# Fitting a minibinder to a bacterial Trm112 family protein

How do you cover an oily patch of protein while satisfying the charges around it? That is the problem posed by our target, a bacterial Trm112 family protein. Its site mixes hydrophobic side chains with acidic and basic ones, and much of it lies in loops, where backbone groups can also take hydrogen bonds.

Here is the target: MISKDFLEILACPLCKSDLRIDGEVLVCTHAPCGCRYAVQDDIPNMLVEDAARPCPKCGENRKWEPDADSLTCPKCGEKFVWQRAGTRAR

And here is our starting design, a helical minibinder of 93 residues: SSRLERKISELYVIAFNRAFDKGEKESEKFLEKNKEDFKDYIFMFAERVEEGFSSAEDVLKRFNFFEKFYEDDEEMLEKIKSYKERLEKIINQ

Predicted structure:
Amino acid sequence: MISKDFLEILACPLCKSDLRIDGEVLVCTHAPCGCRYAVQDDIPNMLVEDAARPCPKCGENRKWEPDADSLTCPKCGEKFVWQRAGTRAR
Amino acid sequence: SSRLERKISELYVIAFNRAFDKGEKESEKFLEKNKEDFKDYIFMFAERVEEGFSSAEDVLKRFNFFEKFYEDDEEMLEKIKSYKERLEKIINQ
């Protein structure tokens, strides 16, 4: 069971932005990121590989790879970078 | 299961890092509620350094804070001190 206090301290695992609650989903409030993290059995699933990663322009789910430093929409090519190229931070 | 454990470990790492970035008071508040469960995931902070994902200097600050909070748990203190020694070696290399 996730308390309100615990939810308020969570951050997006990609870009560290604040999250908002939308039903059974936590949504990254940074629009270019926009990832959505399901809450299952009162436990948020903050694994990026399990997240919905809708493109902010077209809504297409963006592909995730463990070593990636960006999300690129496969449909429209829109790119989101949470850190600069050549820098690895996780 | 190991997948559930991954979800929970990631949750604790994210939450503590956010609290730590806000300051000592927020860090203490988080750990007061989660002290026993957090023990299982403390090693994840050191692993991120060894894999090149986190700064050894920044993580050492976290372990200094952990050492204070777990000061009355001998077994945890031994683990924390071991991790600190490993981090210090990385910093000095």

Nothing here is measured at the bench: every structure and every outcome is a computer prediction.

At the outset, the binder's first helix lays K7, E10, L11, I14 and A15 across a target surface that includes F6, L10, P44, M46 and L47. Binder R3, R6 and R18 form salt bridges with target D50, E49 and D18, respectively. Each step modifies the best design so far and is judged against it.

## The first helix and the target's tail

We begin with L11F/A15F/F53E. In the first helix, L11 nestles among target F6, L10, P44 and M46, and A15 touches target F6. F53, in a binder loop, leans on target R90.

Predicted affinity falls steeply, and we keep the starting design. The variant cannot be placed reliably on the target. Two added rings may crowd the helix face, but we can't separate that from the new charge in the loop.

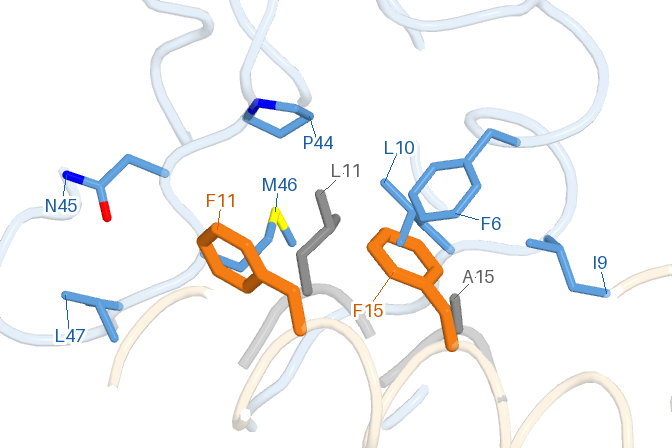
L11F and A15F, laid onto the earlier pose, with old side chains in gray, new ones in orange, and target residues including F6, L10 and M46 in blue. Throughout, dashed lines are the polar contacts of just the one model drawn; only those that persist from model to model count as bonds in the text.

Next is R48D, in the second helix, where the arginine only grazes target R90. The variant ranks higher and becomes the best design so far. The aspartate rests against R90 and forms a salt bridge with it, so the gain probably comes from turning like charges into an attracting pair.

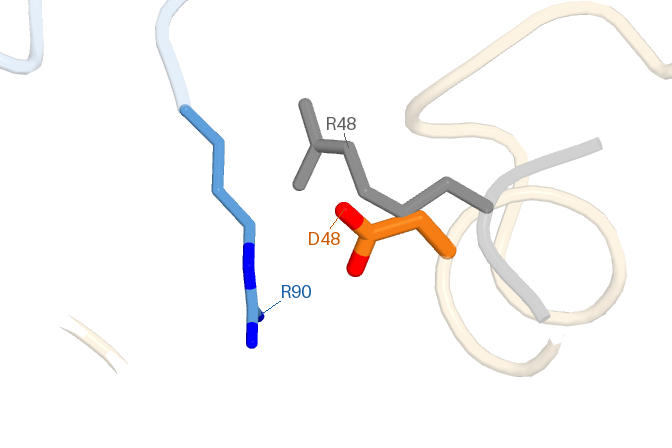
R48D beside target R90.

In the third helix, R62K replaces an arginine that hydrogen-bonds to target T87. Predicted affinity hardly moves, and R62 stays. The lysine finds no lasting partner, which suggests that this hydrogen bond contributes little.

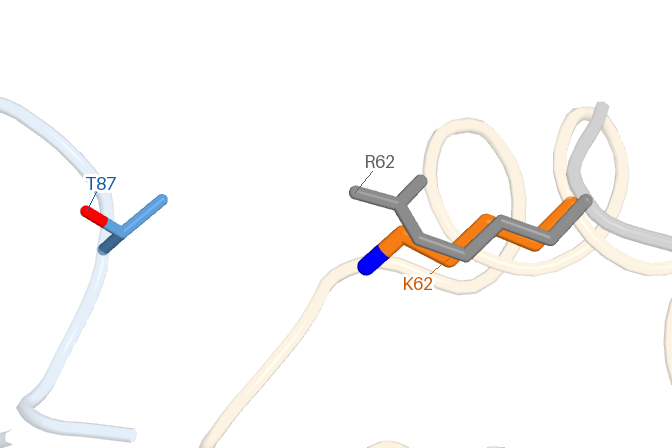
R62K near target T87.

Now take L11W alone, at the leucine lying among target F6, L10, P44 and M46. This is a far poorer predicted binder, and we set it aside. No dependable pose emerges, but a reasonable inference is that the space is too small for tryptophan's rigid double ring, however hydrophobic it is.

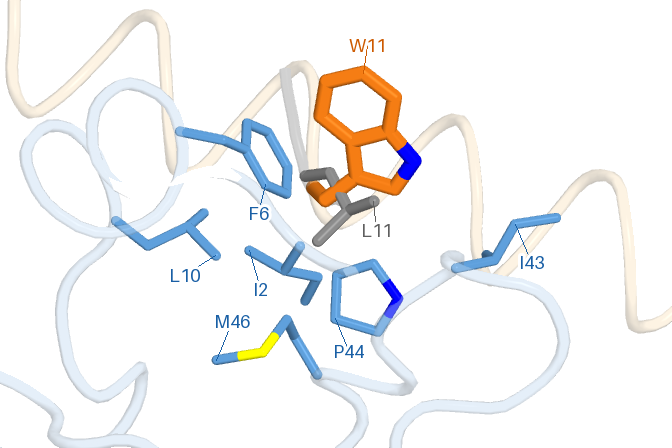
L11W among target F6, L10, P44 and M46.

E10M/L11I/F53L changes that same leucine along with E10, which lies on target M46 and L47 and pairs with R90, and F53, which now touches target R88 and R90.

Predicted affinity rises, and all three substitutions carry forward. M10 gives up the salt bridge but covers target M46, L47, A89 and R90. I11 meets target I2, F6 and P44, while L53 meets target D67 and R88. Methionine plausibly suits its greasy neighbours better than glutamate does, though the credit belongs to the set.

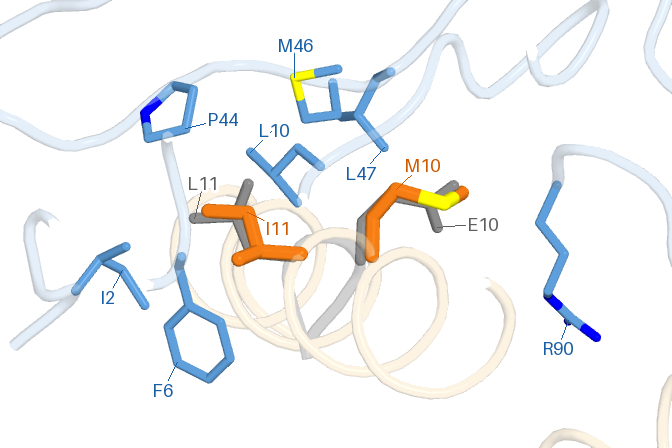
L11I and E10M with target F6, P44, M46, L47 and R90.

## The binder's loop and the hydrophobic patch

E51Q/K79I alters a second-helix glutamate that is salt-bridged to target R90, and a fourth-helix lysine with no regular target contact. The pair is predicted to boost binding, so we keep both.

The binder shifts on the target. Q51 lies against target W64, and its backbone hydrogen-bonds to that of target D67. Binder G52 gains a backbone hydrogen bond to target R84, and L53 gains one to target K16 while settling against target L14. Contacts with target G86, R88 and R90 are lost. Since I79 stays out of the interface, the reseated loop is the likelier explanation, although neither substitution is tested alone.

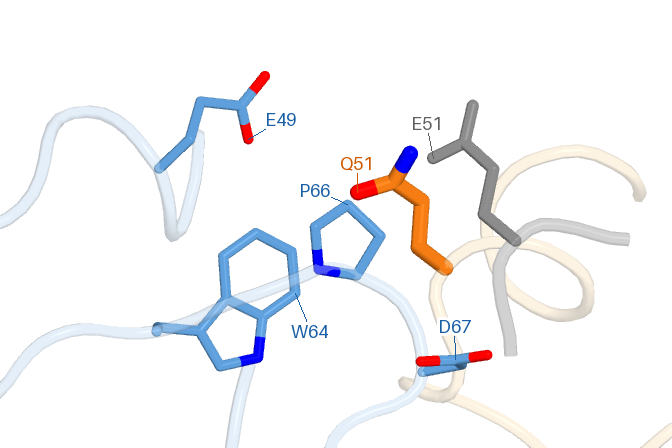
E51Q near target W64 and D67, with the old binder laid onto the new pose.

Consider I11M/S54W. I11 sits on target F6 and P44, and loop residue S54 just brushes target K16 and R84. The variant ranks much lower and is dropped. M11 keeps the same partners and W54 rests on target K16, so the contacts don't explain the loss.

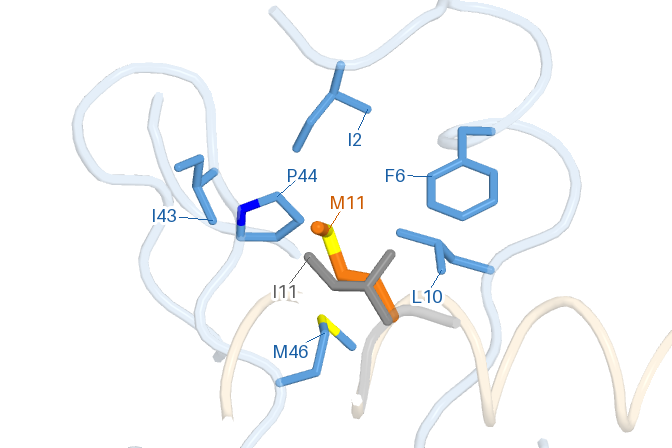
I11M facing target F6, P44 and their neighbours.

Our next step is R6Q/R18Q/I90Q. R6 lies along target L47 and pairs with E49. R18 touches target I9 and L10, hydrogen-bonds to the backbone of target E8 and L10, and pairs with target D18. Binder I90 is outside the interface.

Predicted binding diminishes sharply, and we keep none of these. There is no trustworthy pose to inspect. Glutamine is shorter than arginine and uncharged, so losing the salt bridges is a likely cause, though I90Q could also disturb the binder's own fold.

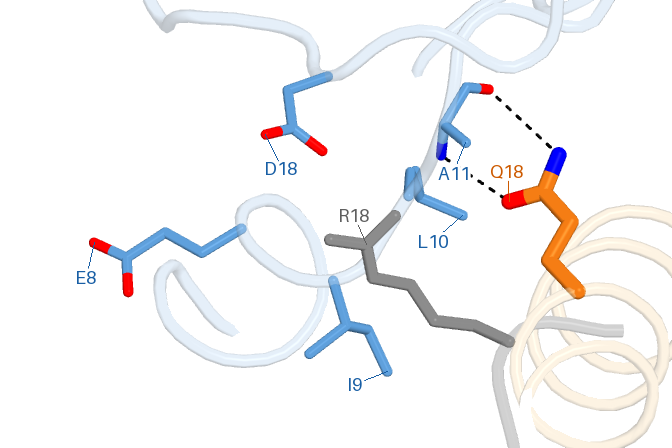
R18Q with target E8, I9, L10 and D18.

I11L/L53D returns leucine to the spot over target F6 and P44. It also replaces the loop leucine, which touches target L14, V48 and W64 and has that backbone bond to K16.

The result is predicted to bind far worse, so I11 and L53 stay. L11 reaches target I2, F6, L10, P44 and M46, but D53 trades its hydrophobic neighbours for a salt bridge with target R88. The pose moves, and Q51 loses target W64 and D67. A new ion pair may be poor compensation for unseating the loop, though the leucine could share the blame.

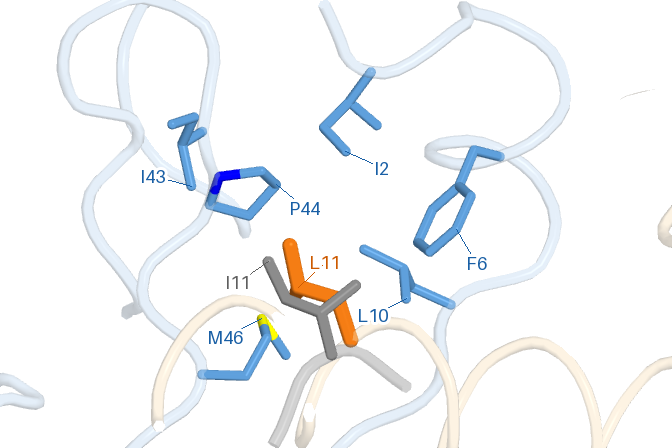
I11L amid target I2, F6, L10, P44 and M46.

## Along the first helix and away from the target

A15V enlarges a first-helix alanine that now touches target I9. We get a better predicted binder, and valine carries forward. It still rests on I9, while binder Q51 loses its contact with target W64. Valine gains no new partner, so perhaps its extra methyl groups simply fill the space beside I9 more snugly.

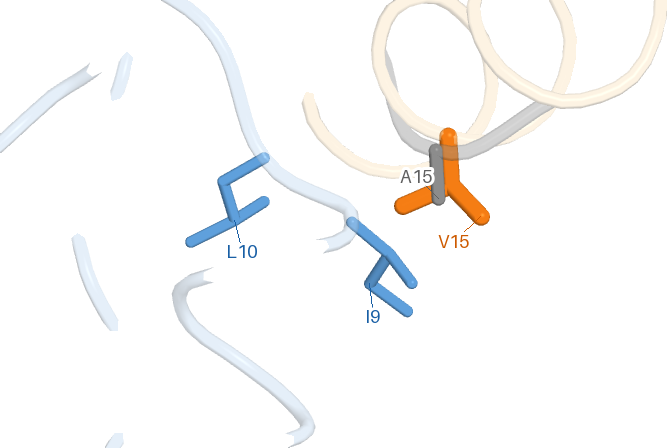
A15V next to target I9 and L10.

K33E reverses a charge in the second helix, at a position with no persistent target contact. The ranking is essentially unchanged, and we retain lysine. Glutamate doesn't engage the target either, which is presumably why the charge matters so little.

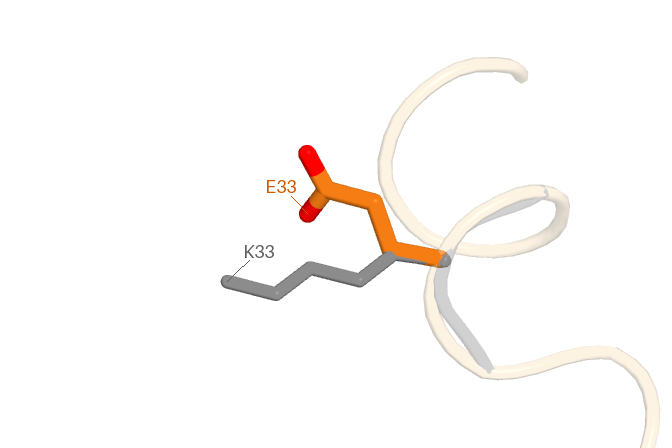
K33E, with no target residue near enough to draw.

In V15A/S27A/E71K, the valine touches target I9, whereas S27 in the second helix and E71 in a loop lie off the interface. Predicted affinity falls a long way, and the variant is discarded. A15 touches target F6 and I9, and binder G52 loses a backbone hydrogen bond to target W82. Looser packing at position 15 would fit what we saw with A15V, but the other substitutions may act indirectly.

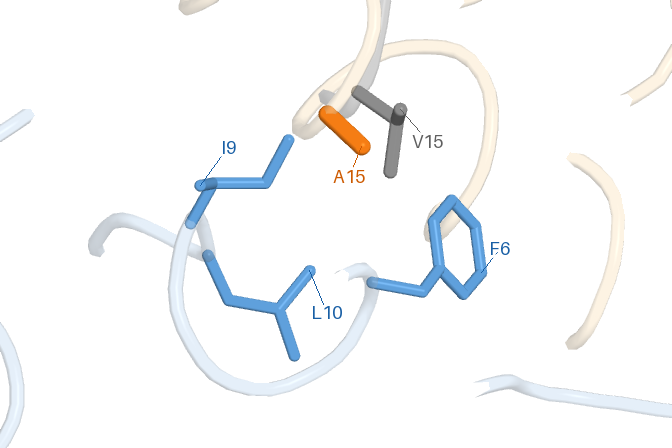
V15A with target F6, I9 and L10.

What about V13A? This valine belongs to the first helix but has no stable partner on the target. The design ranks about level, so V13 remains. Alanine has no partner either, and although R18 picks up target A11, position 13 seems to contribute little in this pose.

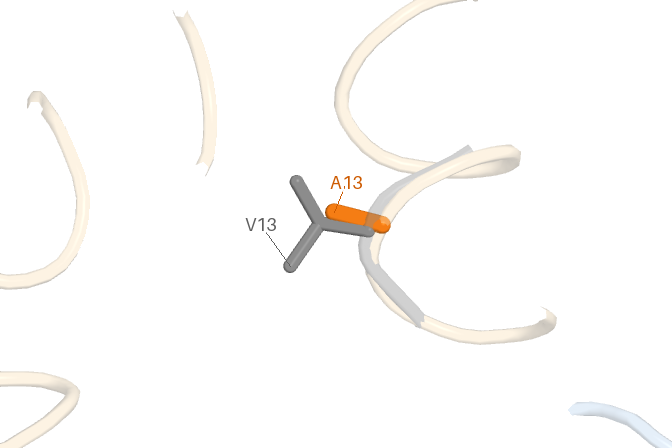
V13A, with no target residue close enough to show.

V15A/K89E trims the valine on target I9 and reverses a fourth-helix charge outside the interface. This combination is predicted to bind worse, and we pass over it. A15 still reaches I9, and E89 forms no lasting contact. The smaller side chain at 15 is again a plausible cause, though not an isolated one.

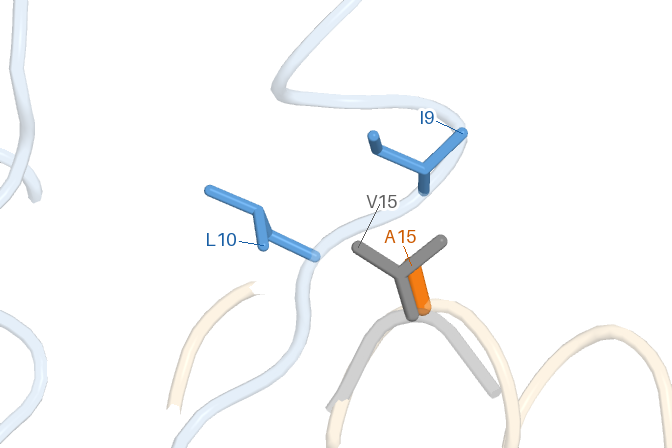
V15A beside target I9 and L10.

## The helix flanks and the loop's pocket

Now we have R6M/I11F/L53T. R6 holds target L47 and E49, I11 covers target F6 and P44, and L53 sits among target L14, V48 and W64.

The variant ranks far lower and goes no further. Without a credible pose we can only list suspects: a lost salt bridge, a small polar residue in a hydrophobic pocket, and another ring at position 11. Every variant with an aromatic residue there has lacked a reliable pose.

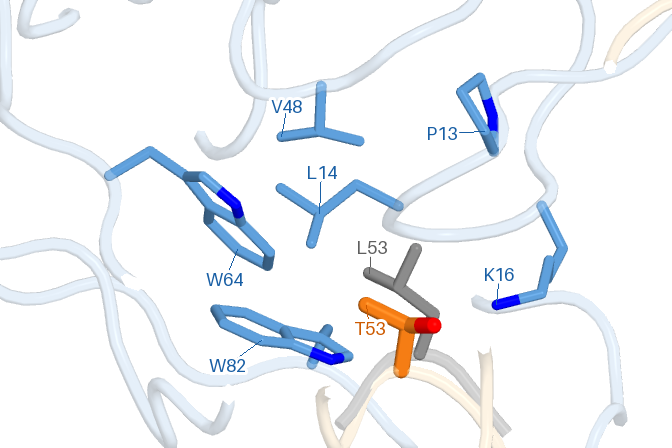
L53T, laid onto the earlier pose, near target L14, K16, V48 and W64.

K7L/V15A/S54G changes a lysine lying along target N45 and L47, the valine on target I9, and the serine that skims target K16 and R84. Together they are predicted to diminish binding greatly, and none is kept.

L7 keeps the lysine's partners, A15 touches target F6 and I9, and G54 makes backbone hydrogen bonds to target T87 and R88. The binder shifts, gaining target I43 and R90, but I14 leaves target P13, R18 releases the backbone of target E8, and G52 releases target W82. Perhaps a more flexible loop and a smaller residue at 15 let the binder slip into a poorer fit.

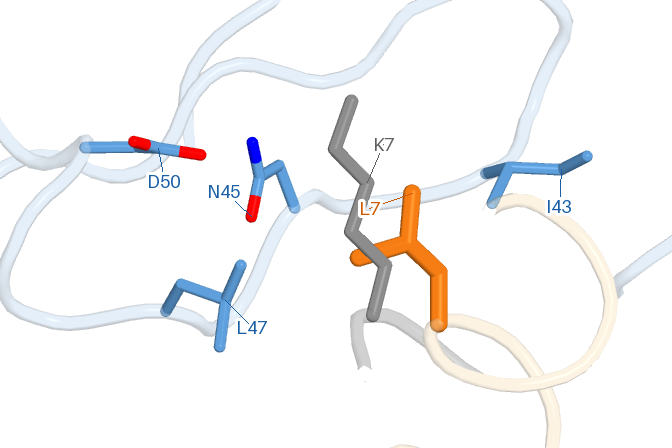
K7L with target I43, N45, L47 and D50.

R18Y/G52W replaces the arginine that grips target D18, I9 and the E8 and L10 backbone, and the glycine whose backbone bonds to target W82 and R84. Predicted affinity falls drastically, so both original residues stay. No convincing complex is found. Tyrosine cannot reproduce arginine's salt bridge, and tryptophan may not fit where glycine approaches so closely; either could be responsible.

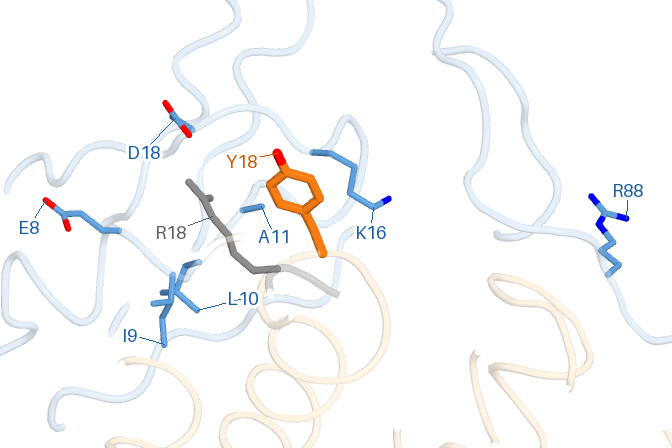
R18Y near target E8, I9, L10 and D18.

L53Y puts a ring in place of the leucine among target L14, V48 and W64. It makes a much poorer predicted binder, and leucine stays. Tyrosine keeps those neighbours and the backbone bond to target K16, and even adds a hydrogen bond to the backbone of target V48. However, G52 loses its bond to target W82. The larger ring may strain the loop, though the contacts only partly explain so large a drop.

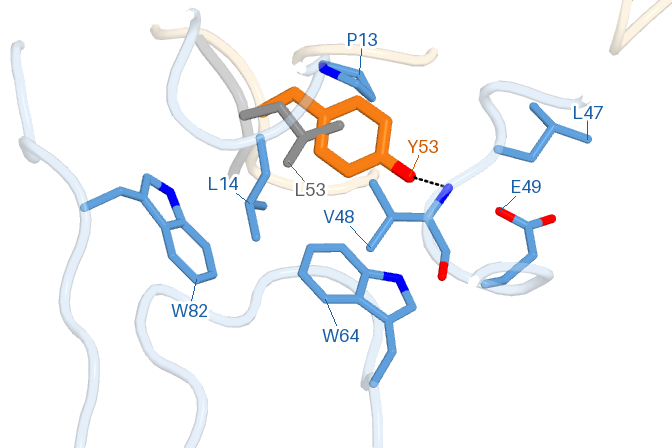
L53Y among target L14, V48, W64 and W82.

## The interface as a whole

The best design overall is the one reached with A15V. It carries E10M/L11I/A15V/R48D/E51Q/F53L/K79I, ranks far higher than the start, and has a confidently predicted interface.

Its sequence is: SSRLERKISMIYVIVFNRAFDKGEKESEKFLEKNKEDFKDYIFMFAEDVEQGLSSAEDVLKRFNFFEKFYEDDEEMLEIIKSYKERLEKIINQ

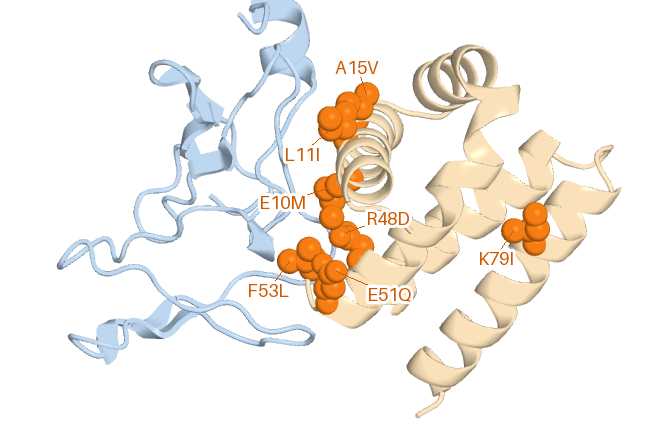
The final complex, with the target in pale blue, the binder in pale orange, and side chains that differ from the start as orange spheres.

So what does this target want? The predictions favor a helix with a hydrophobic face of moderate bulk: M10 on target M46 and L47, I11 on target F6 and P44, I14 on target L10, A11, P13 and M46, and valine rather than alanine at 15, on target I9. Arginines flank that face, with R3 and R6 meeting target D50 and E49, and R18 holding target D18 and the backbone of E8 and L10.

They also favor a closely seated loop, with G52 bonding through its backbone to target W82 and R84, and L53 tucked against target L14, V48 and W64. They argue against aromatic rings at 11 and tyrosine at 53 and, less directly, against polar residues at 53 or replacing R6 and R18. In these models, an extra hydrogen bond or salt bridge is no bargain when the fit of the helix or loop is disturbed along with it.